Q: What surface of the target does this minibinder cover?

The target is a non-specific protein-tyrosine kinase: MLSAGKSKITILSKPTSIRSESYRTLRINIEFLAVDREMKTIVVTSSMRGEGKTATTLNLAIAYAQAGKKVLLIDADLRKPGVHLMFEGDNSCGLTNFLANQSTVSEAIQNTDIPNLFIITSGPIPPNPSELLNSQRIDTLLDEIKSDYDVVIIDTPPILGFIEAKMLAAKSSGVLLVLEHGMVKRTVAKRVKDELSSVKANLLGIVMNKMNKKGMAIYHR

The starting binder is: MTDEEIARAYWSSPAAPEALVIDHPELMSPEEFERYARAVAAQYPEEDREGILAVMRFWYRVFNE

A: It covers the target strand from G205 to N209, the helix from R19 to L33, and a loop and helix spanning H181 to K193. The binder lays its own strand along the target's, while its first and third helices meet the region around target V184. All structures and outcomes here are computed, with no measured affinities behind them. Each step is compared with the baseline, the best design up to that point.

Q: What does Y44W+F58V do?

A: It ranks worse, so the starting design remains the baseline. Binder F58, in the third helix, rests against target V184 and A189, whereas loop residue Y44 only grazes target I18. Valine may be too small for that nonpolar patch, but the variant cannot be placed reliably, and neither substitution is tested alone.

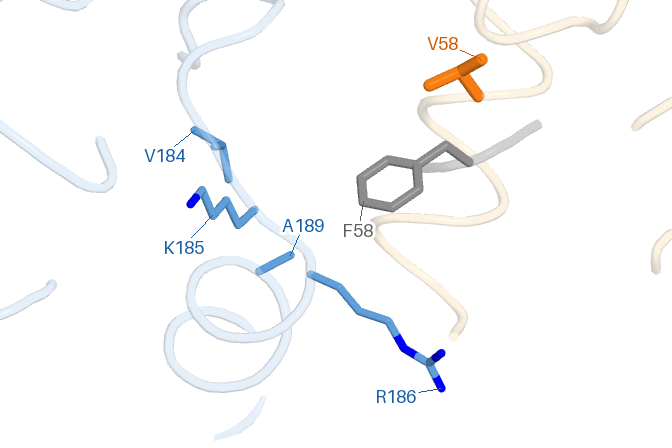
F58V near target V184, R186 and A189, with the old side chain gray, the new one orange and target residues blue. The close-ups each come from a single predicted structure, whose polar contacts are dashed; the description keeps to bonds found in a majority of the models.

Q: And D23M+L27Q?

A: Predicted affinity rises sharply, and both substitutions enter the baseline. On the binder strand, D23 hydrogen-bonds to target N29; methionine gives up that bond but lies against both N29 and L26. In the following binder loop, L27 leans on target L33, while glutamine only brushes L33 and N202. A flexible nonpolar chain plausibly suits this leucine-bearing helix better than a carboxylate, though the credit belongs to the pair.

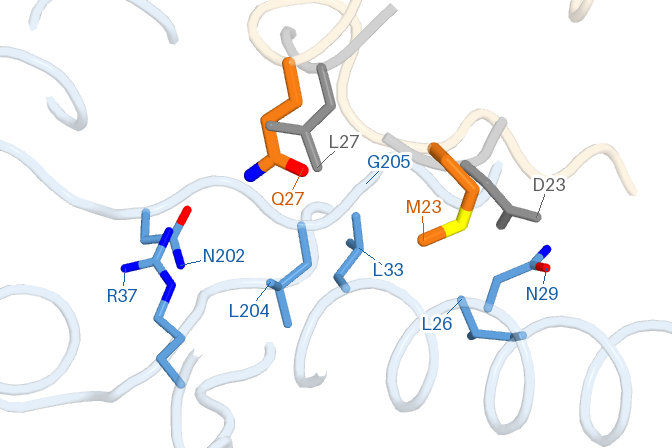
D23M+L27Q with target L26, N29, L33 and N202.

Q: How does E18A+H24G fare?

A: It comes out behind in the prediction and is dropped. Both binder loop positions keep their main backbone bonds. However, alanine loses E18's salt bridge to target R19 and its contacts with target I218, Y219 and H220, and glycine loses H24's packing against target L203 and L204. The binder also shifts. This step alone cannot say which loss matters.

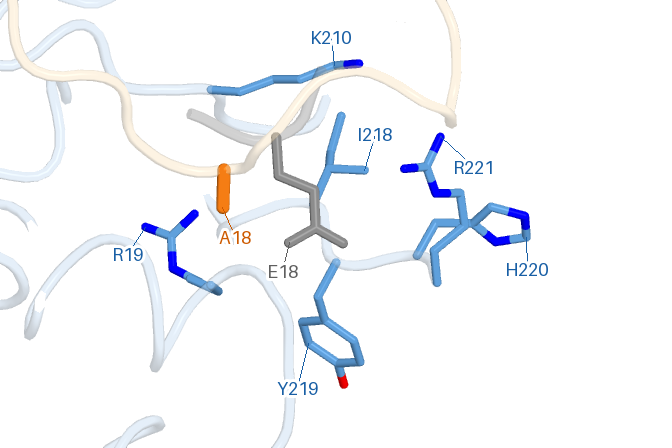
E18A with target R19, K210, I218, Y219 and H220.

Q: What about A19I?

A: It ranks better and is carried forward. Alanine at this binder strand position hardly reaches the target, while isoleucine fits against target R19, S22, Y23 and V207. The larger hydrophobic side chain probably fills space between the target's helix and strand. Elsewhere, binder E4 gains a salt bridge to target R186, and binder R8 trades packing against target V184 for a bond to its backbone.

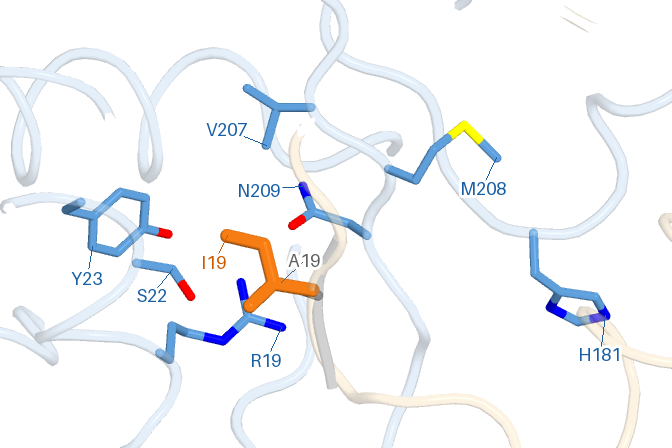
A19I among target R19, S22, Y23 and V207.

Q: What happens with I22T?

A: It is predicted to be harmless, with no real gain, so I22 stays. Either residue pairs with target I206 through the backbone. Both are beta-branched and comfortable in a strand, which may matter more here than the difference in polarity.

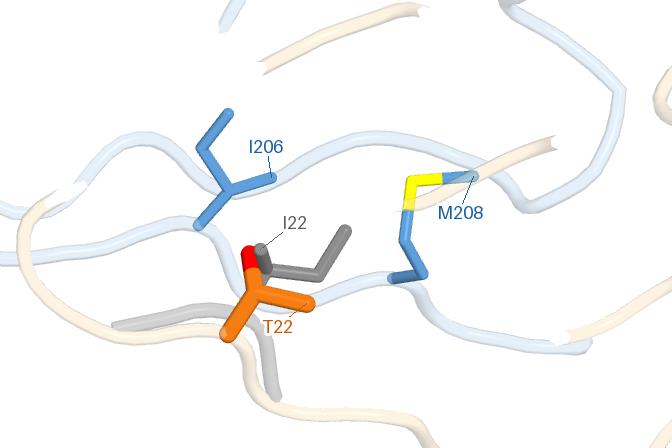
I22T beside target I206 and M208.

Q: And L20R, on the same strand?

A: Predicted affinity falls steeply, and L20 is retained. Leucine's backbone pairs with target M208, but arginine loses that bond and only skims the surface. The pose moves, binder I19 takes over the pairing with M208, and binder M23 leaves target L26. A long, charged side chain here seems to upset the alignment of the strands.

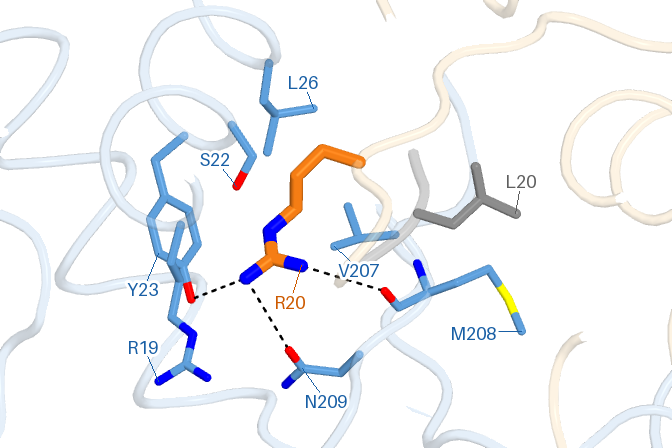
L20R with target S22, V207 and M208.

Q: How does E4R+L20V compare?

A: It is far inferior by the score, and neither substitution is kept. E4, in the binder's first helix, forms a salt bridge with target R186 and a hydrogen bond to its backbone. Arginine makes no lasting contact and may be repelled by the like charge. Binder V20 still pairs with target M208, yet the pose shifts and binder R8 and F58 lose contacts with target V184. Either substitution could contribute.

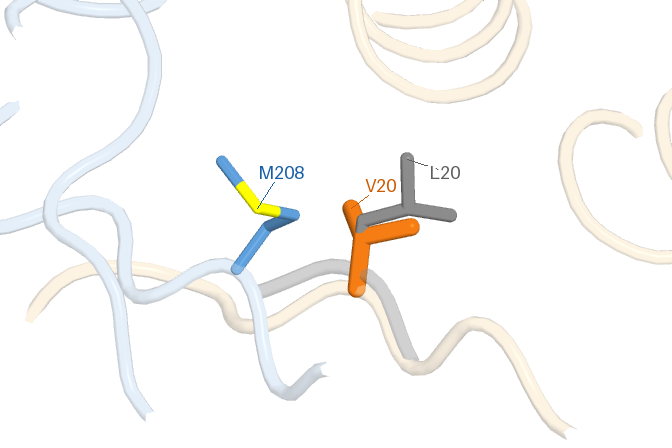
L20V next to target M208.

Q: What does L20M do on its own?

A: It ranks about level, leaving the baseline unchanged. Methionine preserves the backbone bond to target M208. Set beside the arginine result, this suggests that binder position 20 accepts a long side chain provided it is nonpolar.

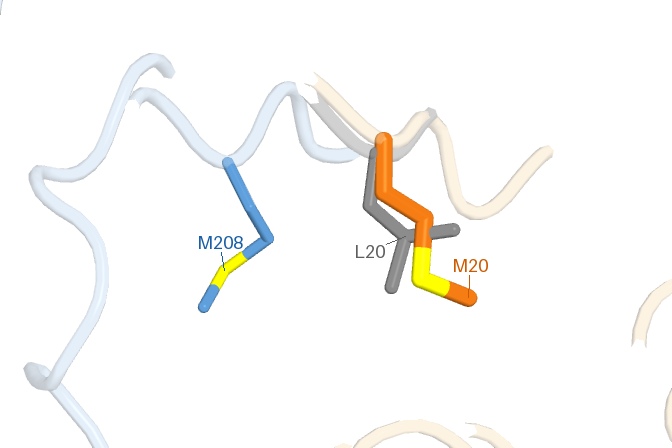
L20M next to target M208.

Q: What about E4Q+V55I?

A: The pair is predicted to be harmful and is set aside. Glutamine has roughly glutamate's shape without its charge, and it holds neither link to target R186. In the binder's third helix, V55 sits against target M208, whereas the larger isoleucine scarcely meets it. Lost charge attraction is a reasonable explanation, but a poorer fit at position 55 is also possible.

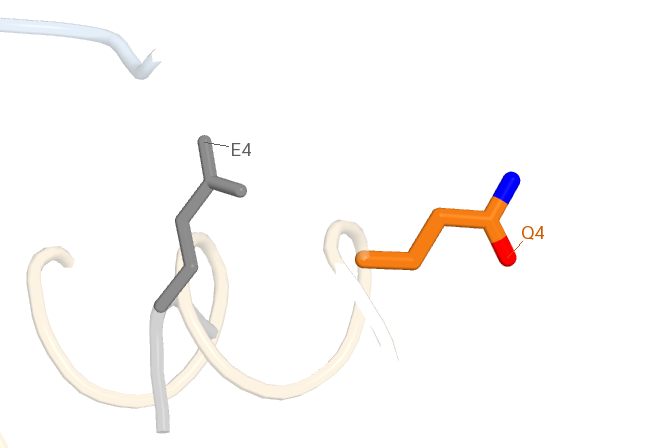
E4Q with the old binder laid onto the new pose and no target residue near enough to draw.

Q: And A15P+E18P?

A: That variant ranks worse, so the baseline holds. Binder position 15 has no stable target contact before or after. At position 18, proline loses the salt bridge to target R19 and the backbone bonds to R19 and K210, and the binder moves. Proline lacks an amide hydrogen and restricts the backbone, so either substitution might distort this loop.

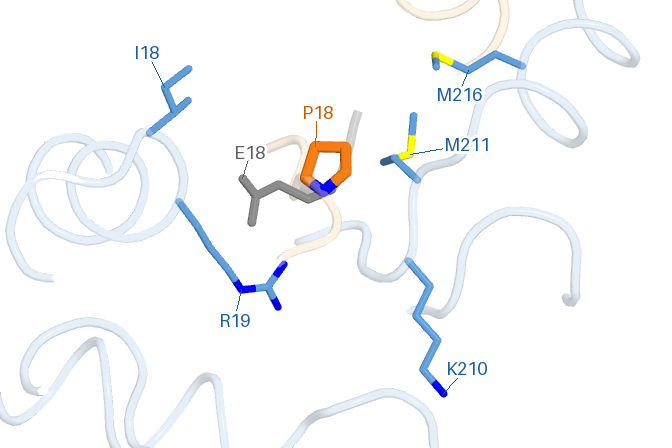
E18P with target R19, K210 and M211.

Q: How does E4M+F58Y turn out?

A: Predicted affinity falls, and the pair is discarded. Methionine gives up E4's links to target R186 for a faint touch on M183 and V184. Binder F58 lies across target V184, K185, R186 and A189; tyrosine instead meets M183 and hydrogen-bonds to the V184 backbone, while binder R8 loses its bond there. The new contacts apparently do not repay the losses.

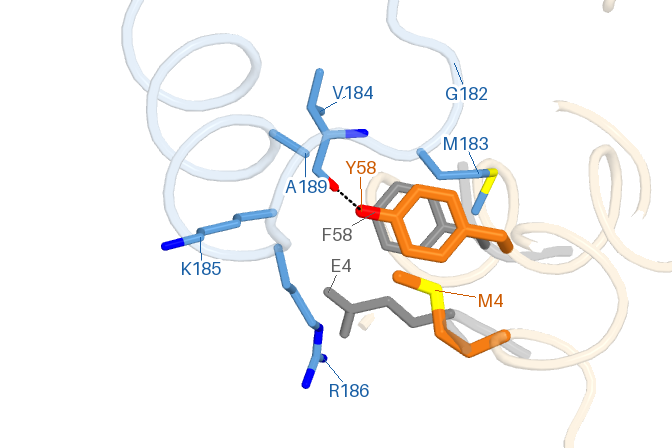
E4M+F58Y with target M183, V184, R186 and A189.

Q: What does I22F change?

A: The ranking is essentially unchanged, and I22 remains. Phenylalanine keeps the backbone bond to target I206 and adds packing against I206 and M208, but binder H24, P25 and Q27 lose contacts. Those changes may cancel. With threonine also tolerated, position 22 appears to contribute mainly through its backbone.

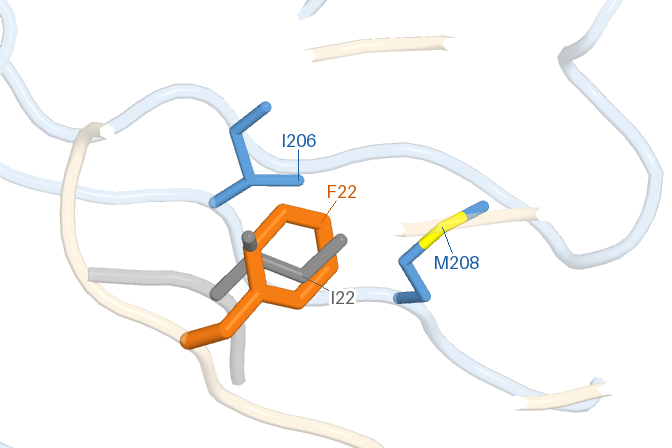
I22F beside target I206 and M208.

Q: And E18L?

A: It is inferior by the score, so E18 stays. Leucine preserves the backbone bonds to target R19 and K210 and rests against K210 and R221, but cannot form the salt bridge to R19. Since the backbone bonds survive this single substitution, the result points to the value of a negative charge among these basic target residues.

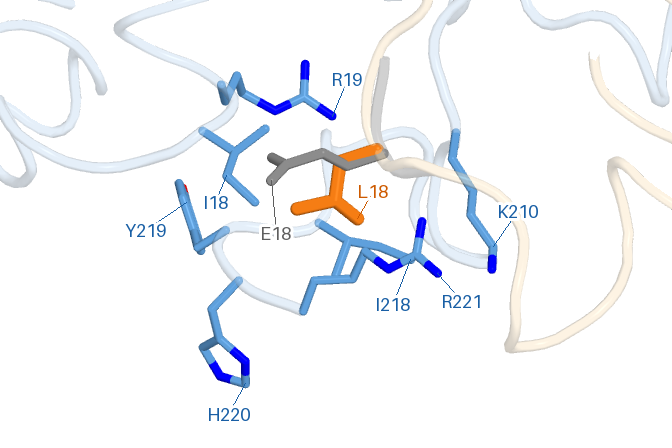
E18L with target R19, K210 and R221.

Q: What happens with E4N+F58N?

A: It comes out behind in the prediction and is not adopted. Neither asparagine holds a steady contact, so both E4's links to target R186 and F58's cover of the patch around target V184 and A189 disappear. Short neutral amides probably replace neither a charge nor an aromatic face, although their separate costs are unknown.

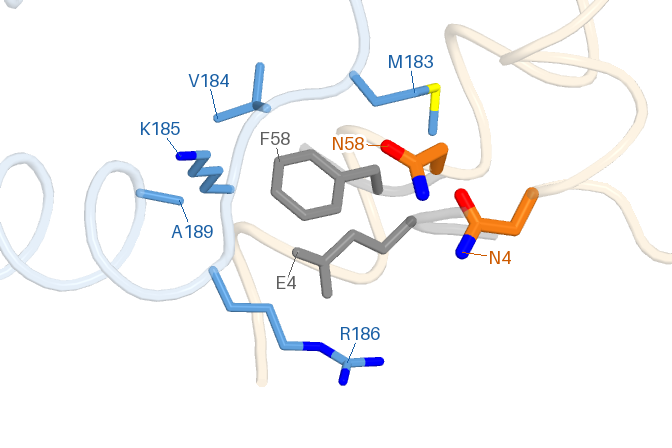
E4N+F58N with target V184, K185, R186 and A189.

Q: How about F58W?

A: Predicted affinity holds about steady, and the baseline keeps F58. Tryptophan still covers target R186 and A189 and reaches M183 in place of V184 and K185. Binder R8 gains contacts with target M183, while binder E4 loses its links to target R186. A larger ring seems acceptable, and the E4 salt bridge looks dispensable when other contacts compensate.

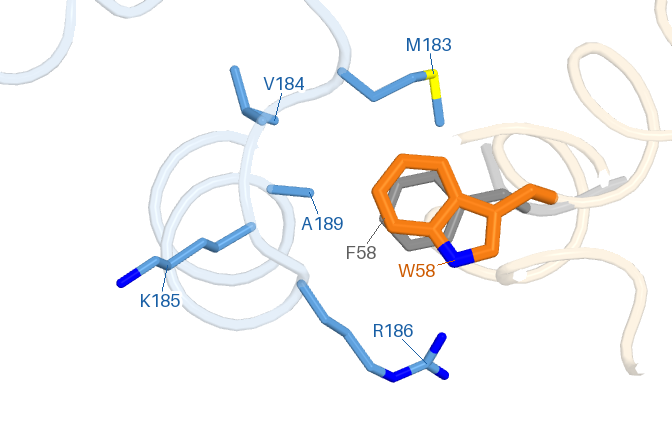
F58W with target M183, R186 and A189.

Q: What does H24G do alone?

A: It is predicted to be helpful and joins the baseline. Glycine gives up histidine's contact with target L33 but keeps the backbone pairing with L204. Binder M23 now reaches target I30 and L33, and binder E26 bonds to the backbone of target L203. Removing the ring may let these neighbours settle closer. This also suggests that E18A is the liability in E18A+H24G, although that step uses a different baseline.

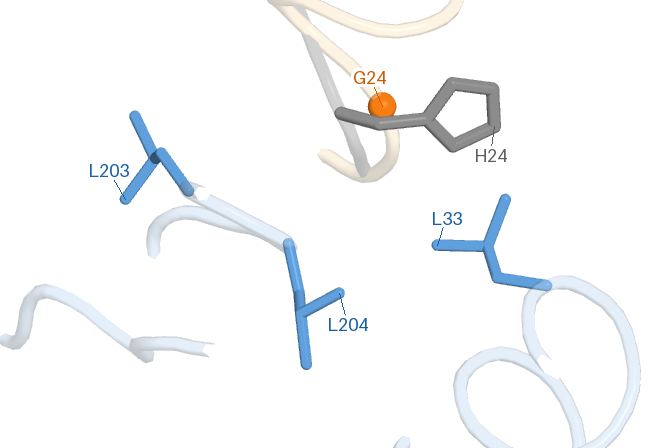
H24G with target L33, L203 and L204.

Q: And V21N+W59F?

A: The pair comes out ahead in the prediction and becomes the baseline. On the binder strand, asparagine keeps valine's contact with target L26 and adds hydrogen bonds to the side chain and backbone of target S22. In the third helix, phenylalanine retains tryptophan's contacts with target L179, A189 and I206, loses those with M183, and gains M208. Binder E65 also forms a salt bridge with target R186. The benefit could come from polar pairing, a better-fitting ring, or both.

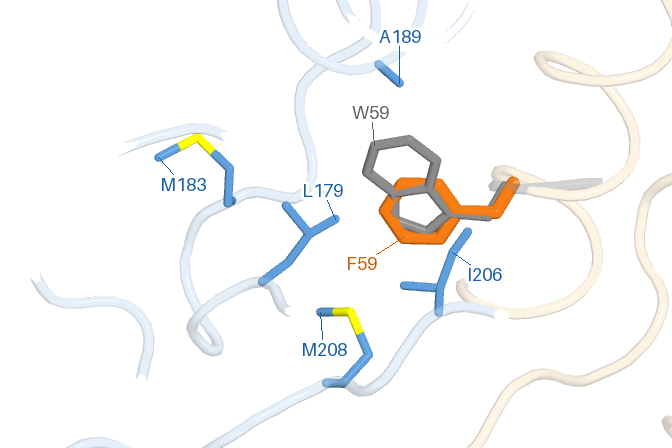
W59F among target L179, M183, A189, I206 and M208.

Q: What about N21Y+Q27H?

A: It ranks worse, and the baseline stands. Tyrosine loses the bonds to target S22 and extends to N29, L204 and G205, bonding to the L204 backbone. Binder M23 loses contact with target L26 and N29, perhaps crowded out by the ring. Histidine keeps Q27's contacts with target L33 and L203 but lacks its hydrogen bond to N202, so either substitution may carry a cost.

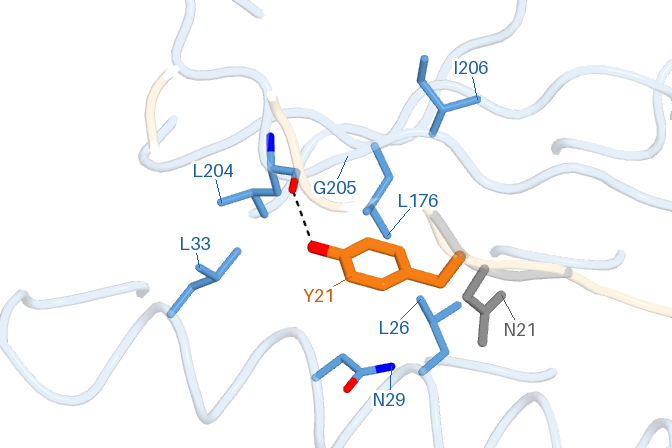
N21Y with target L26, N29, L204 and G205.

Q: Which design ranks best overall?

A: The one carrying A19I+V21N+D23M+H24G+L27Q+W59F. It is far superior to the start by the score, and its interface is predicted with confidence.

Its sequence is: MTDEEIARAYWSSPAAPEILNIMGPEQMSPEEFERYARAVAAQYPEEDREGILAVMRFFYRVFNE

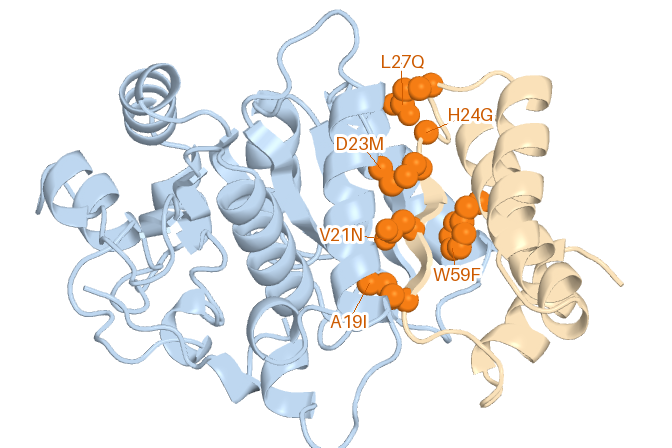
The whole final complex, with the target pale blue, the binder pale orange and side chains that differ from the start as orange spheres.

Q: What does this target want from a binder?

A: The predictions favor a backbone that pairs binder positions 18, 20, 22 and 24 with target K210, M208, I206 and L204. Along it, they prefer glutamate at 18 for target R19, leucine or methionine at 20, and glycine over histidine at 24. Position 22 accepts isoleucine, threonine or phenylalanine.

The intervening side chains face the target helix. Isoleucine at 19 is favored in its own right. Asparagine at 21, bonding to target S22, and methionine at 23, against target L26 and L33, are favored as parts of pairs, with binder F59 and Q27 respectively.

In the binder's helices, the predictions favor phenylalanine or tryptophan at 58, with F59 and F63 covering the nonpolar surface around target I206. Glutamate at 4, near target R186, is the safer choice, though it is never substituted alone. They argue against arginine at 20 and losing the charge at 18. On the weaker evidence of paired substitutions, they also discourage small residues at 58, prolines in the loop before the strand, and a bulky ring at 21.